User: The target is phosphoenolpyruvate guanylyltransferase from a Chloroflexota bacterium.

Target sequence: MGEVGVPEPDGRQPDGGRGGVQAVVPVRGLPAGKARLARLLTVDQRNRLVRAMLSDVVRALQGARRVDDVTIISRDAAARRIADQLGVAFLHQPPQRTGLNEALREAQRHFARADALLIVPADLPLVRPADFDALIDAAASAPAVALAAAEDGGTNGLCLRPASVIAPSFGPDSAARHARAAEAAGAGFTTLRSERWALDIDWPEDLARLLALAGGAELETMRCLHAPGFPSWGSSPG

Starting minibinder: DDDDEVEELLREMEGFSPNMRNLLRLTYEKYREGEMSREDFLRMVRAMRRYGGNSASSYSSSSSFSSYDDDDYDDDYDRR

Structure prediction before any mutation:
């Protein structure tokens, strides 16, 4: 945290000495996000969609009863403005530290005194506050790891109690790697599965599933998809 | 003929929800403009069939979009 009248360093720092459940949302940065959607959406549309999804994830975390603080982690300093607009902390990842797992190891060091670290990707627009609470509760008895499953053997949510119980190992087949790491650490391991946890928006096909599952939910992501400058999506038939 | 398969799928989609028909329209426009390959277009249509018109349906399209090829990125943030 900077002082009045002195230059701020790399932005507002989270309080790394605080206990409780610390949620972190790693963000790759803009405008290069979601390149697989370029077949369908312009760069501007993809940037707006990514920001909308990030807003929905952060607001859902802010609404979760078990989450004490939320921090956006990014190598892109422009993401600090988004963190400021959402009222959450920002942790700048230096440019030489590329990659999700390195950013998360830095988060573990920063939050070493937290009771738990909750890692949540920025592209899960359907996940609700209660889903975060359920994942945290699944890791209630330290040492514990709770994992929200992706459909392809990956990880779409990870709660670590304590924050350092295992090293995060996101990537292909990461659910199995996280399970093995939990076993090696003597930690309990629980997996949650739901359509809300399973749907990360990465491929154009995911938009079809999002439209089917969102219902009437009041989401920035849905407002973005229905806004002027995006294709008309209409309403569901009655 | 490749165009015959596309036309057949488009006719099948006429019974889908307004949201899915709008997604289909955008997808078809990108395909016709040469911004989407035929293979990607058909993958999108199969996904729309799987989820379109679904009212907790007992019908499942045998098509699936689960066959991802994820080698076009440069950052592991997109892999989990």
């Amino acid at each position: 945290m900077g002082e009045v009248g002195v230059p701020e360093p790399d932005g507002r720092q989270p309080d790394g000495g605080r206990g409780g459940v610390q949620a972190v949302v790693p963000v790759r940065g803009l405008p290069a996000g979601k390149a697989r959607l370029a077949r369908l959406l312009t760069v501007d549309q993809r940037n707006r969609l990514v920001r909308a999804m990030l807003s929905d994830v952060v607001r859902a975390l802010q609404g979760a009863r078990r989450v004490d603080d939320v921090t956006i982690i990014s190598r892109d300093a422009a993401a600090r403005r988004i963190a400021d607009q959402l009222g959450v902390a920002f942790l700048h990842q230096p440019p030489q530290r590329t990659g999700l797992n390195e950013a998360l190891r830095e988060a573990q060091r920063h939050f070493a005194r937290a009771d738990a670290l909750l890692i949540v990707p920025a592209d899960l627009p359907l996940v609700r506050p209660a889903d975060f609470d359920a994942l945290i509760d699944a890791a209630a008895s330290a040492p514990a790891v709770a994992l929200a499953a992706a459909e392809d053997g990956g990880t779409n949510g990870l709660c670590l109690r304590p924050a350092s119980v295992i090293a995060p190992s996101f990537g292909p087949d990461s659910a199995a790697r996280h399970a093995r790491a939990a076993e090696a650490a003597g930690a309990g391991f629980t997996t949650l599965r739901s359509e809300r946890w399973a749907l990360d928006i990465d491929w154009p096909e995911d938009l079809a599933r999002l439209l089917a599952l969102a219902g009437g939910a009041e989401l920035e992501t849905m407002r973005c998809l229905h806004a002027p400058g995006f294709p008309s999506w209409g309403s569901s038939p009655g | 003929d490749d165009d015959d398969e596309v036309e057949e799928l488009l006719r099948e989609m006429e019974g889908f929800s307004p949201n899915m028909r709008n997604l289909l329209r955008l997808t078809y426009e990108k395909y016709r403009e040469g911004e989407m390959s035929r293979e990607d277009f058909l993958r999108m249509v199969r996904a729309m069939r799987r989820y379109g018109g679904n009212s907790a349906s007992s019908y499942s399209s045998s098509s699936s979009f689960s066959s991802y090829d994820d080698d076009d990125y440069d950052d592991d943030y997109d892999r989990r």

Every effect on binding described here comes from a computational assessment of modelled structures, not from an experiment. What does N19D do in the binder's second helix?

Model: Predicted affinity rises sharply, and this mutant becomes the working design. N19 rests against target L211. In a shifted pose, D19 keeps that contact and also touches and hydrogen-bonds to target H226, a plausible partner for a carboxylate.

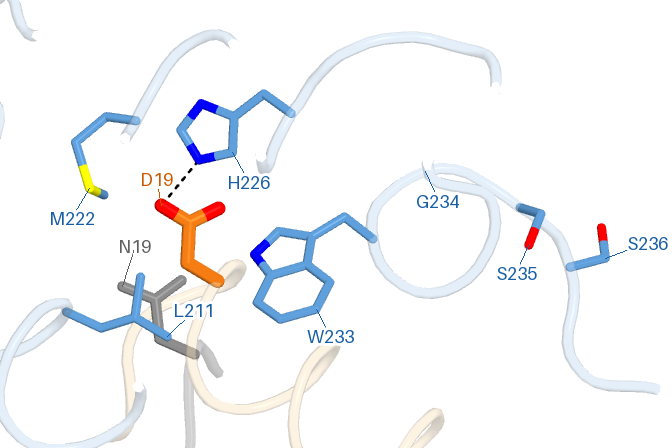
N19D near target L211, H226 and W233, with the old side chain gray, the new one orange and target residues blue. Dashes in these pictures mark polar contacts in a single prediction; the text counts only contacts that most of the models share.

User: What about D19N+D69N+D78E?

Model: This is expected to be a much weaker binder. The pose shifts, yet N19 retains the hydrogen bond to target H226, so that bond alone may not explain aspartate's advantage. In the binder's tail, position 69 stays unengaged, while E78 forms salt bridges with target R28 and K34 but approaches the like-charged D202. No single mutation can be blamed.

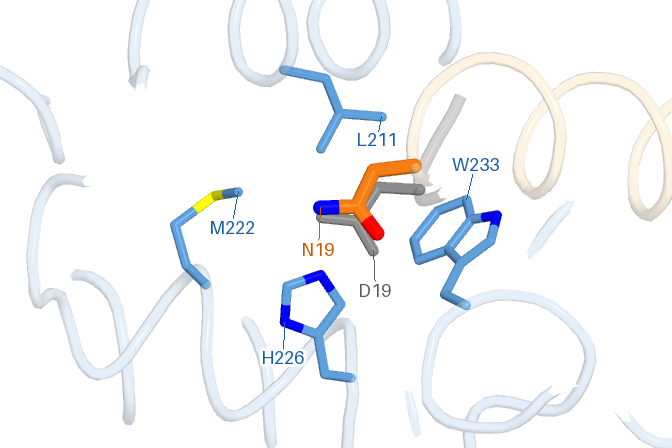
D19N beside target L211, H226 and W233.

User: And D19L alone?

Model: Predicted affinity falls. Leucine touches target L211, L225, H226 and W233 but loses the H226 hydrogen bond. Although binder Y77 gains a hydrogen bond to target Q93, the net loss suggests that aspartate's polar interaction matters more here than broader packing.

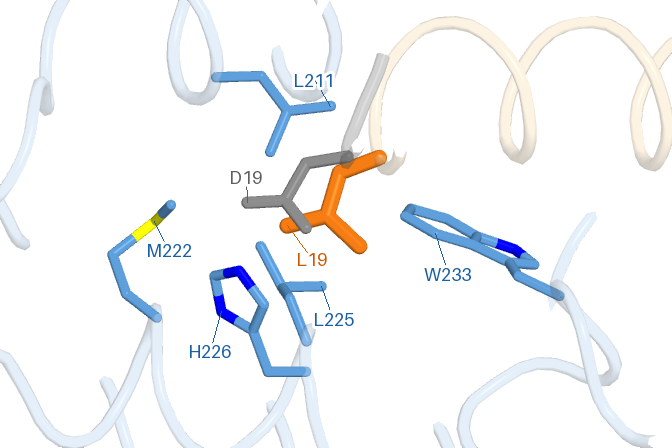
D19L among target L211, L225, H226 and W233.

User: How does D40V in helix 3 fare?

Model: It is expected to be a weaker binder. D40 forms a salt bridge with target R39, whereas valine only grazes target P204 in a shifted pose. Losing the charge pair is the likely cost.

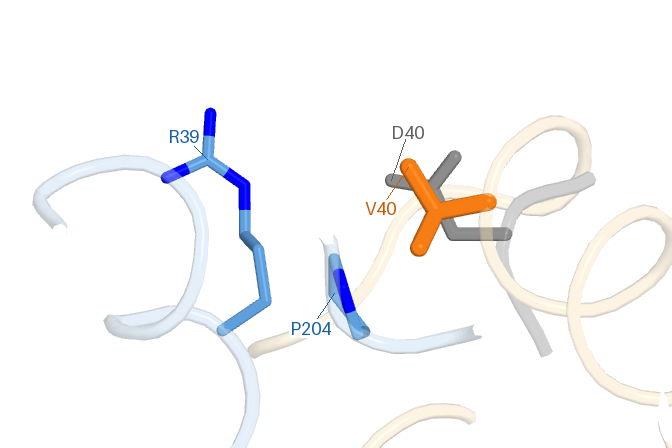
D40V with target R39 and P204.

User: What about Y59A+S62A in the tail?

Model: Predicted affinity hardly changes, so the working design stays. The pose shifts and Y59's contact with target R209 disappears, apparently at little cost. Position 62 has no stable partner before or after.

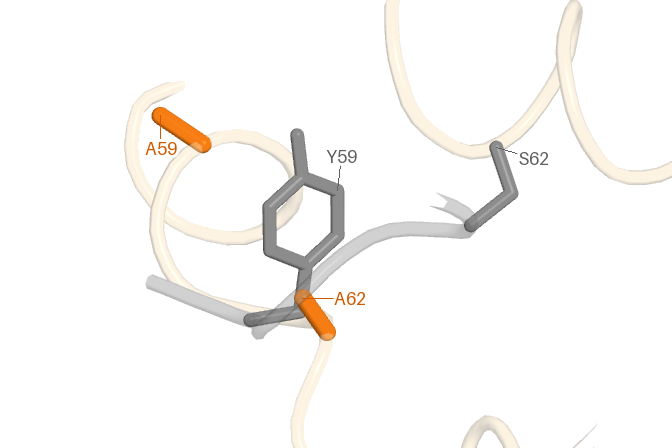
Y59A+S62A, with no target residue close enough to draw.

User: And K30E+Y59E+D69Y?

Model: Predicted affinity falls steeply, and no reliable binding arrangement emerges. Previously, K30 in helix 2 lies against target L40, Y59 meets target R209, and D69 has no lasting contact. Without trustworthy new contacts, the cause remains open.

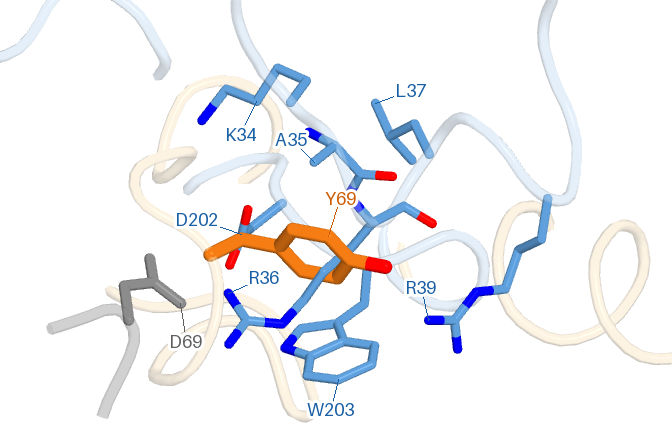
D69Y near target K34, R36, R39 and W203.

User: What does Y68R do?

Model: Predicted affinity is about level, and the mutant is set aside. In the tail, Y68 brushes target R36, while arginine finds no steady partner. The pose shifts and binder R80 gains a salt bridge with target D200, without net benefit.

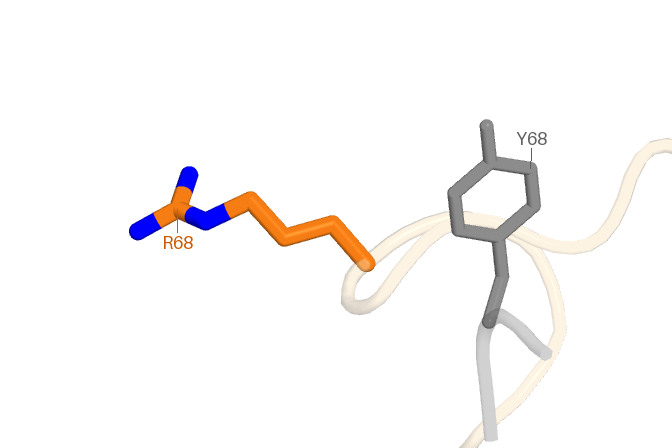
Y68R, with no target residue within drawing range.

User: How about M20A in helix 2?

Model: A far weaker binder is expected, with no dependable pose. M20 nestles against target A208 and L211, and alanine is probably too short to cover this nonpolar patch.

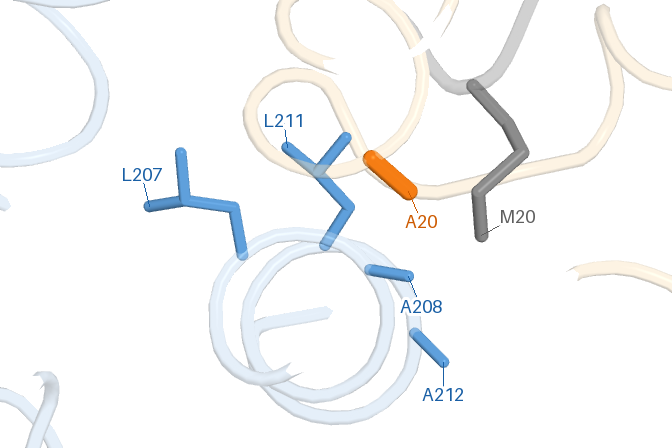
M20A facing target L207, A208, L211 and A212.

User: And D40K?

Model: Predicted affinity falls sharply, and the binder cannot be placed with confidence. Lysine puts a positive charge where aspartate pairs with target R39. Replacing attraction with repulsion could explain why it fares worse than valine.

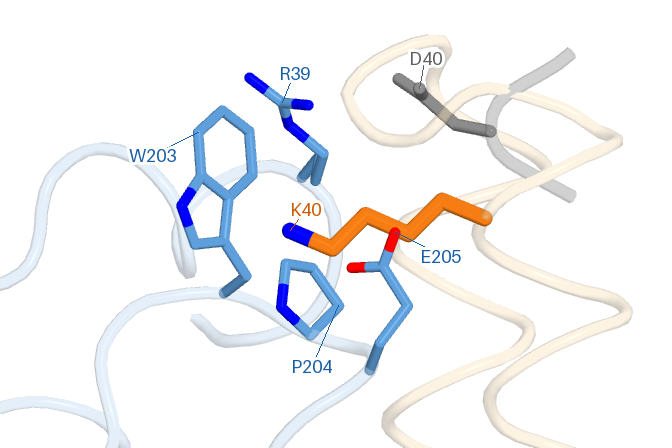
D40K near target R39, P204 and E205.

User: What happens with M20K+Y51E+S57R?

Model: This is expected to be a much weaker binder, and its pose is uncertain. Beforehand, M20 contacts target A208 and L211, Y51 in helix 3 covers target A208 and R209, and tail residue S57 skims target E195. Charging two packing positions plausibly hurts, though the effects cannot be separated.

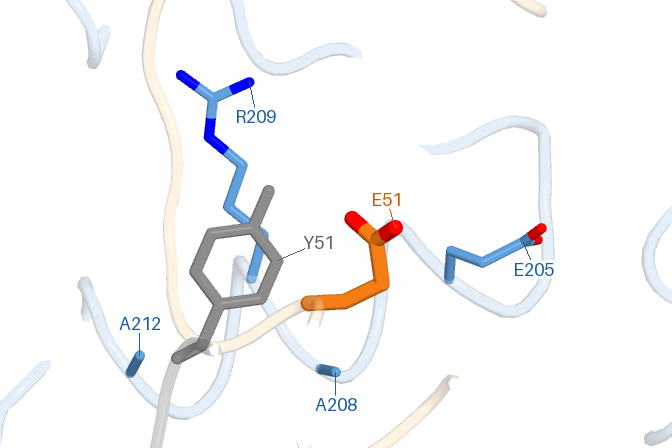
Y51E beside target E205, A208, R209 and A212.

User: What about M48I+Y59S+Y68R?

Model: Predicted affinity rises, and all three mutations enter the working design. Position 48 in helix 3 still only grazes target A208, and S59 gives up the contact with target R209. In a shifted pose, R68 lies against target W203, though near the like-charged R39. Arginine can interact favorably with aromatic rings, but Y68R alone makes little difference, so the credit belongs to the combination.

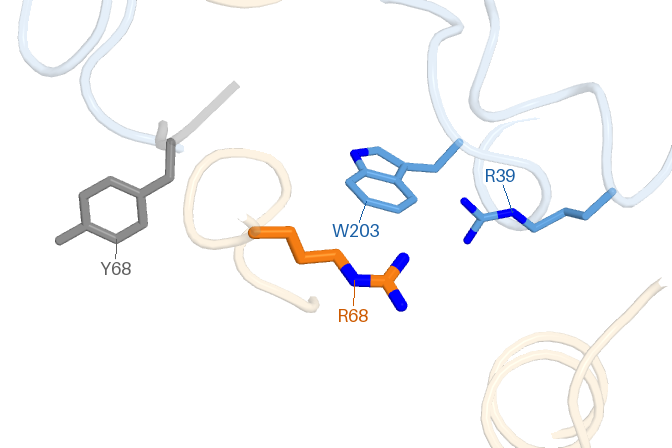
Y68R with target R39 and W203.

User: And E35K+D40Q+D76E?

Model: Predicted affinity falls a long way, leaving no credible pose. In the working design, loop residue E35 brushes target R39, D40 pairs with that arginine, and tail residue D76 touches target L100. Losing D40's charge is a likely contributor, consistent with D40V and D40K, but it is not isolated here.

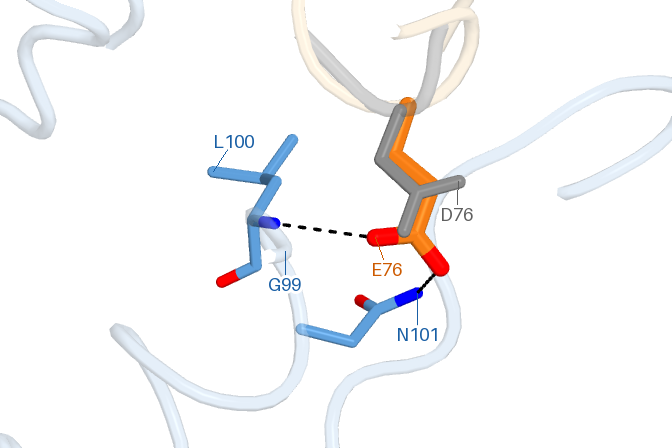
D76E beside target G99, L100 and N101.

User: How does E29Q+Y77W fare?

Model: Predicted affinity is essentially unchanged, and neither mutation is kept. Position 29 in helix 2 remains unengaged. Y77 contacts target P26, V27, R28 and L100. In a shifted pose, tryptophan adds target G99, A103 and a hydrogen bond to the T98 backbone, with no evident payoff.

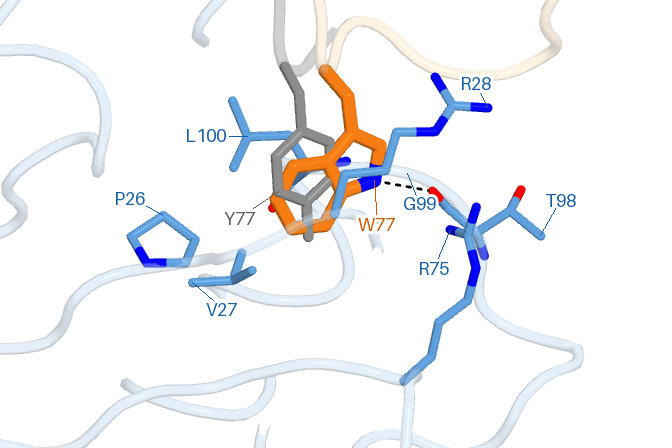
Y77W among target P26, V27, R28, T98 and L100.

User: What about M20W+D74S?

Model: A much weaker binder is expected. W20 keeps target A208 and L211 and adds A212, but the pose shifts and binder L23 loses its packing against target L207 and L211. In the tail, S74 loses aspartate's salt bridge with target R28. Tryptophan's bulk, the missing charge or both could be responsible.

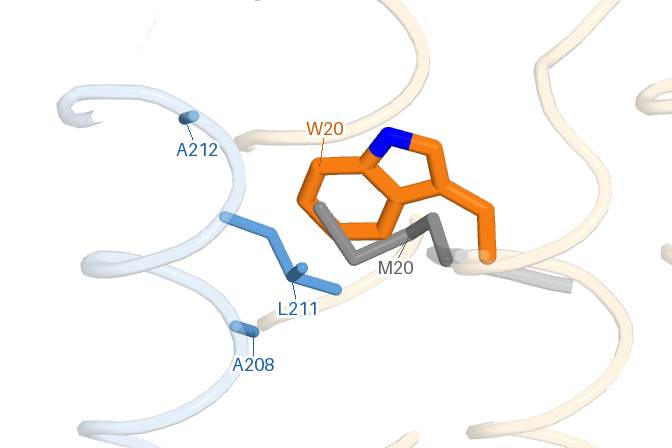
M20W against target A208, L211 and A212.

User: And S66I+R80M in the tail?

Model: Predicted affinity holds roughly steady, and the working design stays. I66 loses a glancing contact with target D152. With the pose shifted, M80 keeps the packing against target L100, P121 and F170 and adds P26, but loses arginine's hydrogen bonds and its salt bridges to target D123 and D200. Nonpolar packing may compensate, or those polar contacts may contribute little.

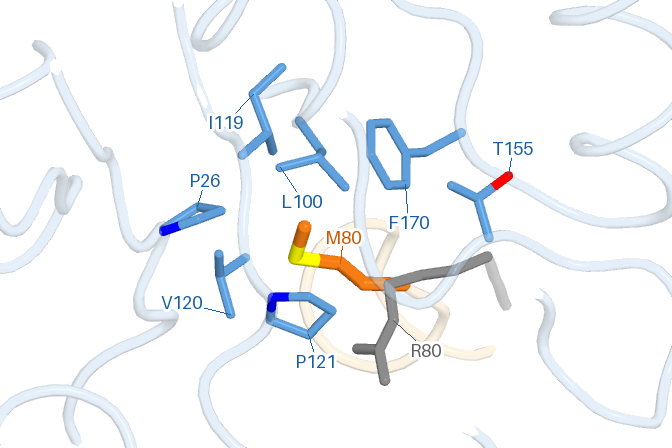
R80M among target P26, L100, P121 and F170.

User: What does Y51K do?

Model: Predicted affinity falls heavily, with no well-defined complex. Tyrosine's ring covers target A208 and R209. Lysine lacks that flat surface and would bring a positive charge near R209, either of which could hurt.

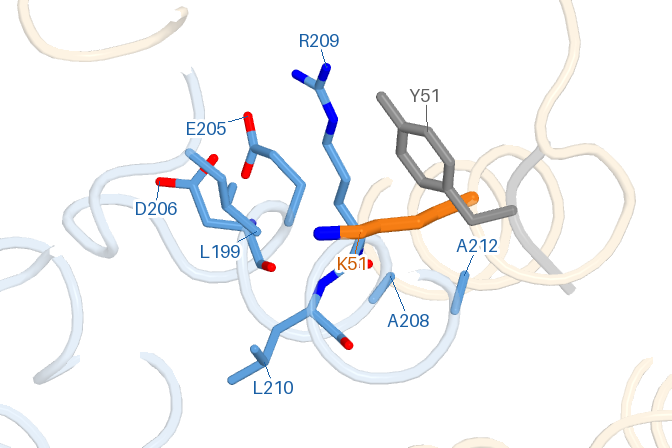
Y51K near target E205, A208 and R209.

User: How about R32A+E35Q?

Model: This is expected to be a stronger binder and becomes the working design. Position 32 in helix 2 has no stable target contact either way, and Q35 skims target R39 as E35 does, so local contacts do not explain the gain. Farther off, binder Y77 gains a hydrogen bond to target Q93 and binder D78 a salt bridge with target K34, suggesting an indirect effect.

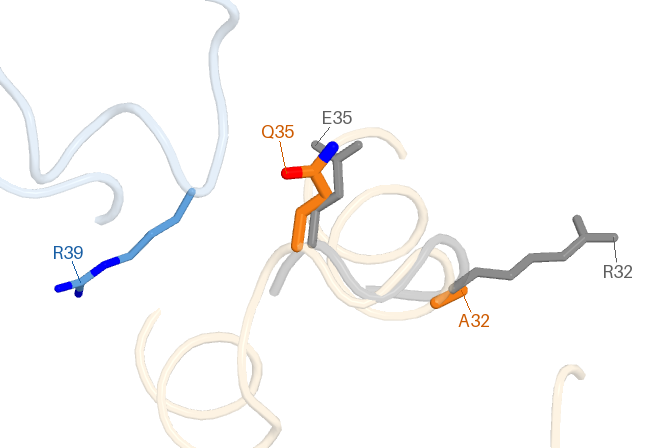
R32A+E35Q with target R39.

User: Which design comes out best overall?

Model: That one, which carries N19D+R32A+E35Q+M48I+Y59S+Y68R. It has a confidently modelled interface and is expected to be a far stronger binder than the starting design.

Final sequence: DDDDEVEELLREMEGFSPDMRNLLRLTYEKYAEGQMSREDFLRMVRAIRRYGGNSASSSSSSSSFSSRDDDDYDDDYDRR

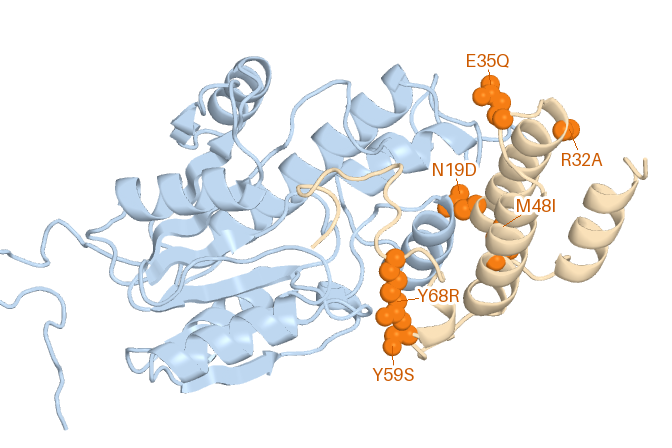
The final complex, with the target pale blue, the binder pale orange and side chains that differ from the start as orange spheres.

User: What does this target want from a binder?

Model: The predictions favor two binder helices covering the target helix from P204 to A212. Single mutations support methionine at 20 against target A208 and L211, tyrosine at 51 over target A208 and R209, and aspartates at 19 and 40 facing target H226 and R39, respectively. Binder L23, L26 and M44 add nonpolar packing, and R43 pairs with target E205, though none is tested by mutation.

The tail appears more forgiving, accepting tyrosine or tryptophan at 77 and arginine or methionine at 80, and extra contacts there need not raise predicted affinity. The predictions argue against replacing either key aspartate, shrinking M20, or putting lysine at 40 or 51. Charged or bulky residues at 20 also look risky, though that evidence comes only from combined mutations.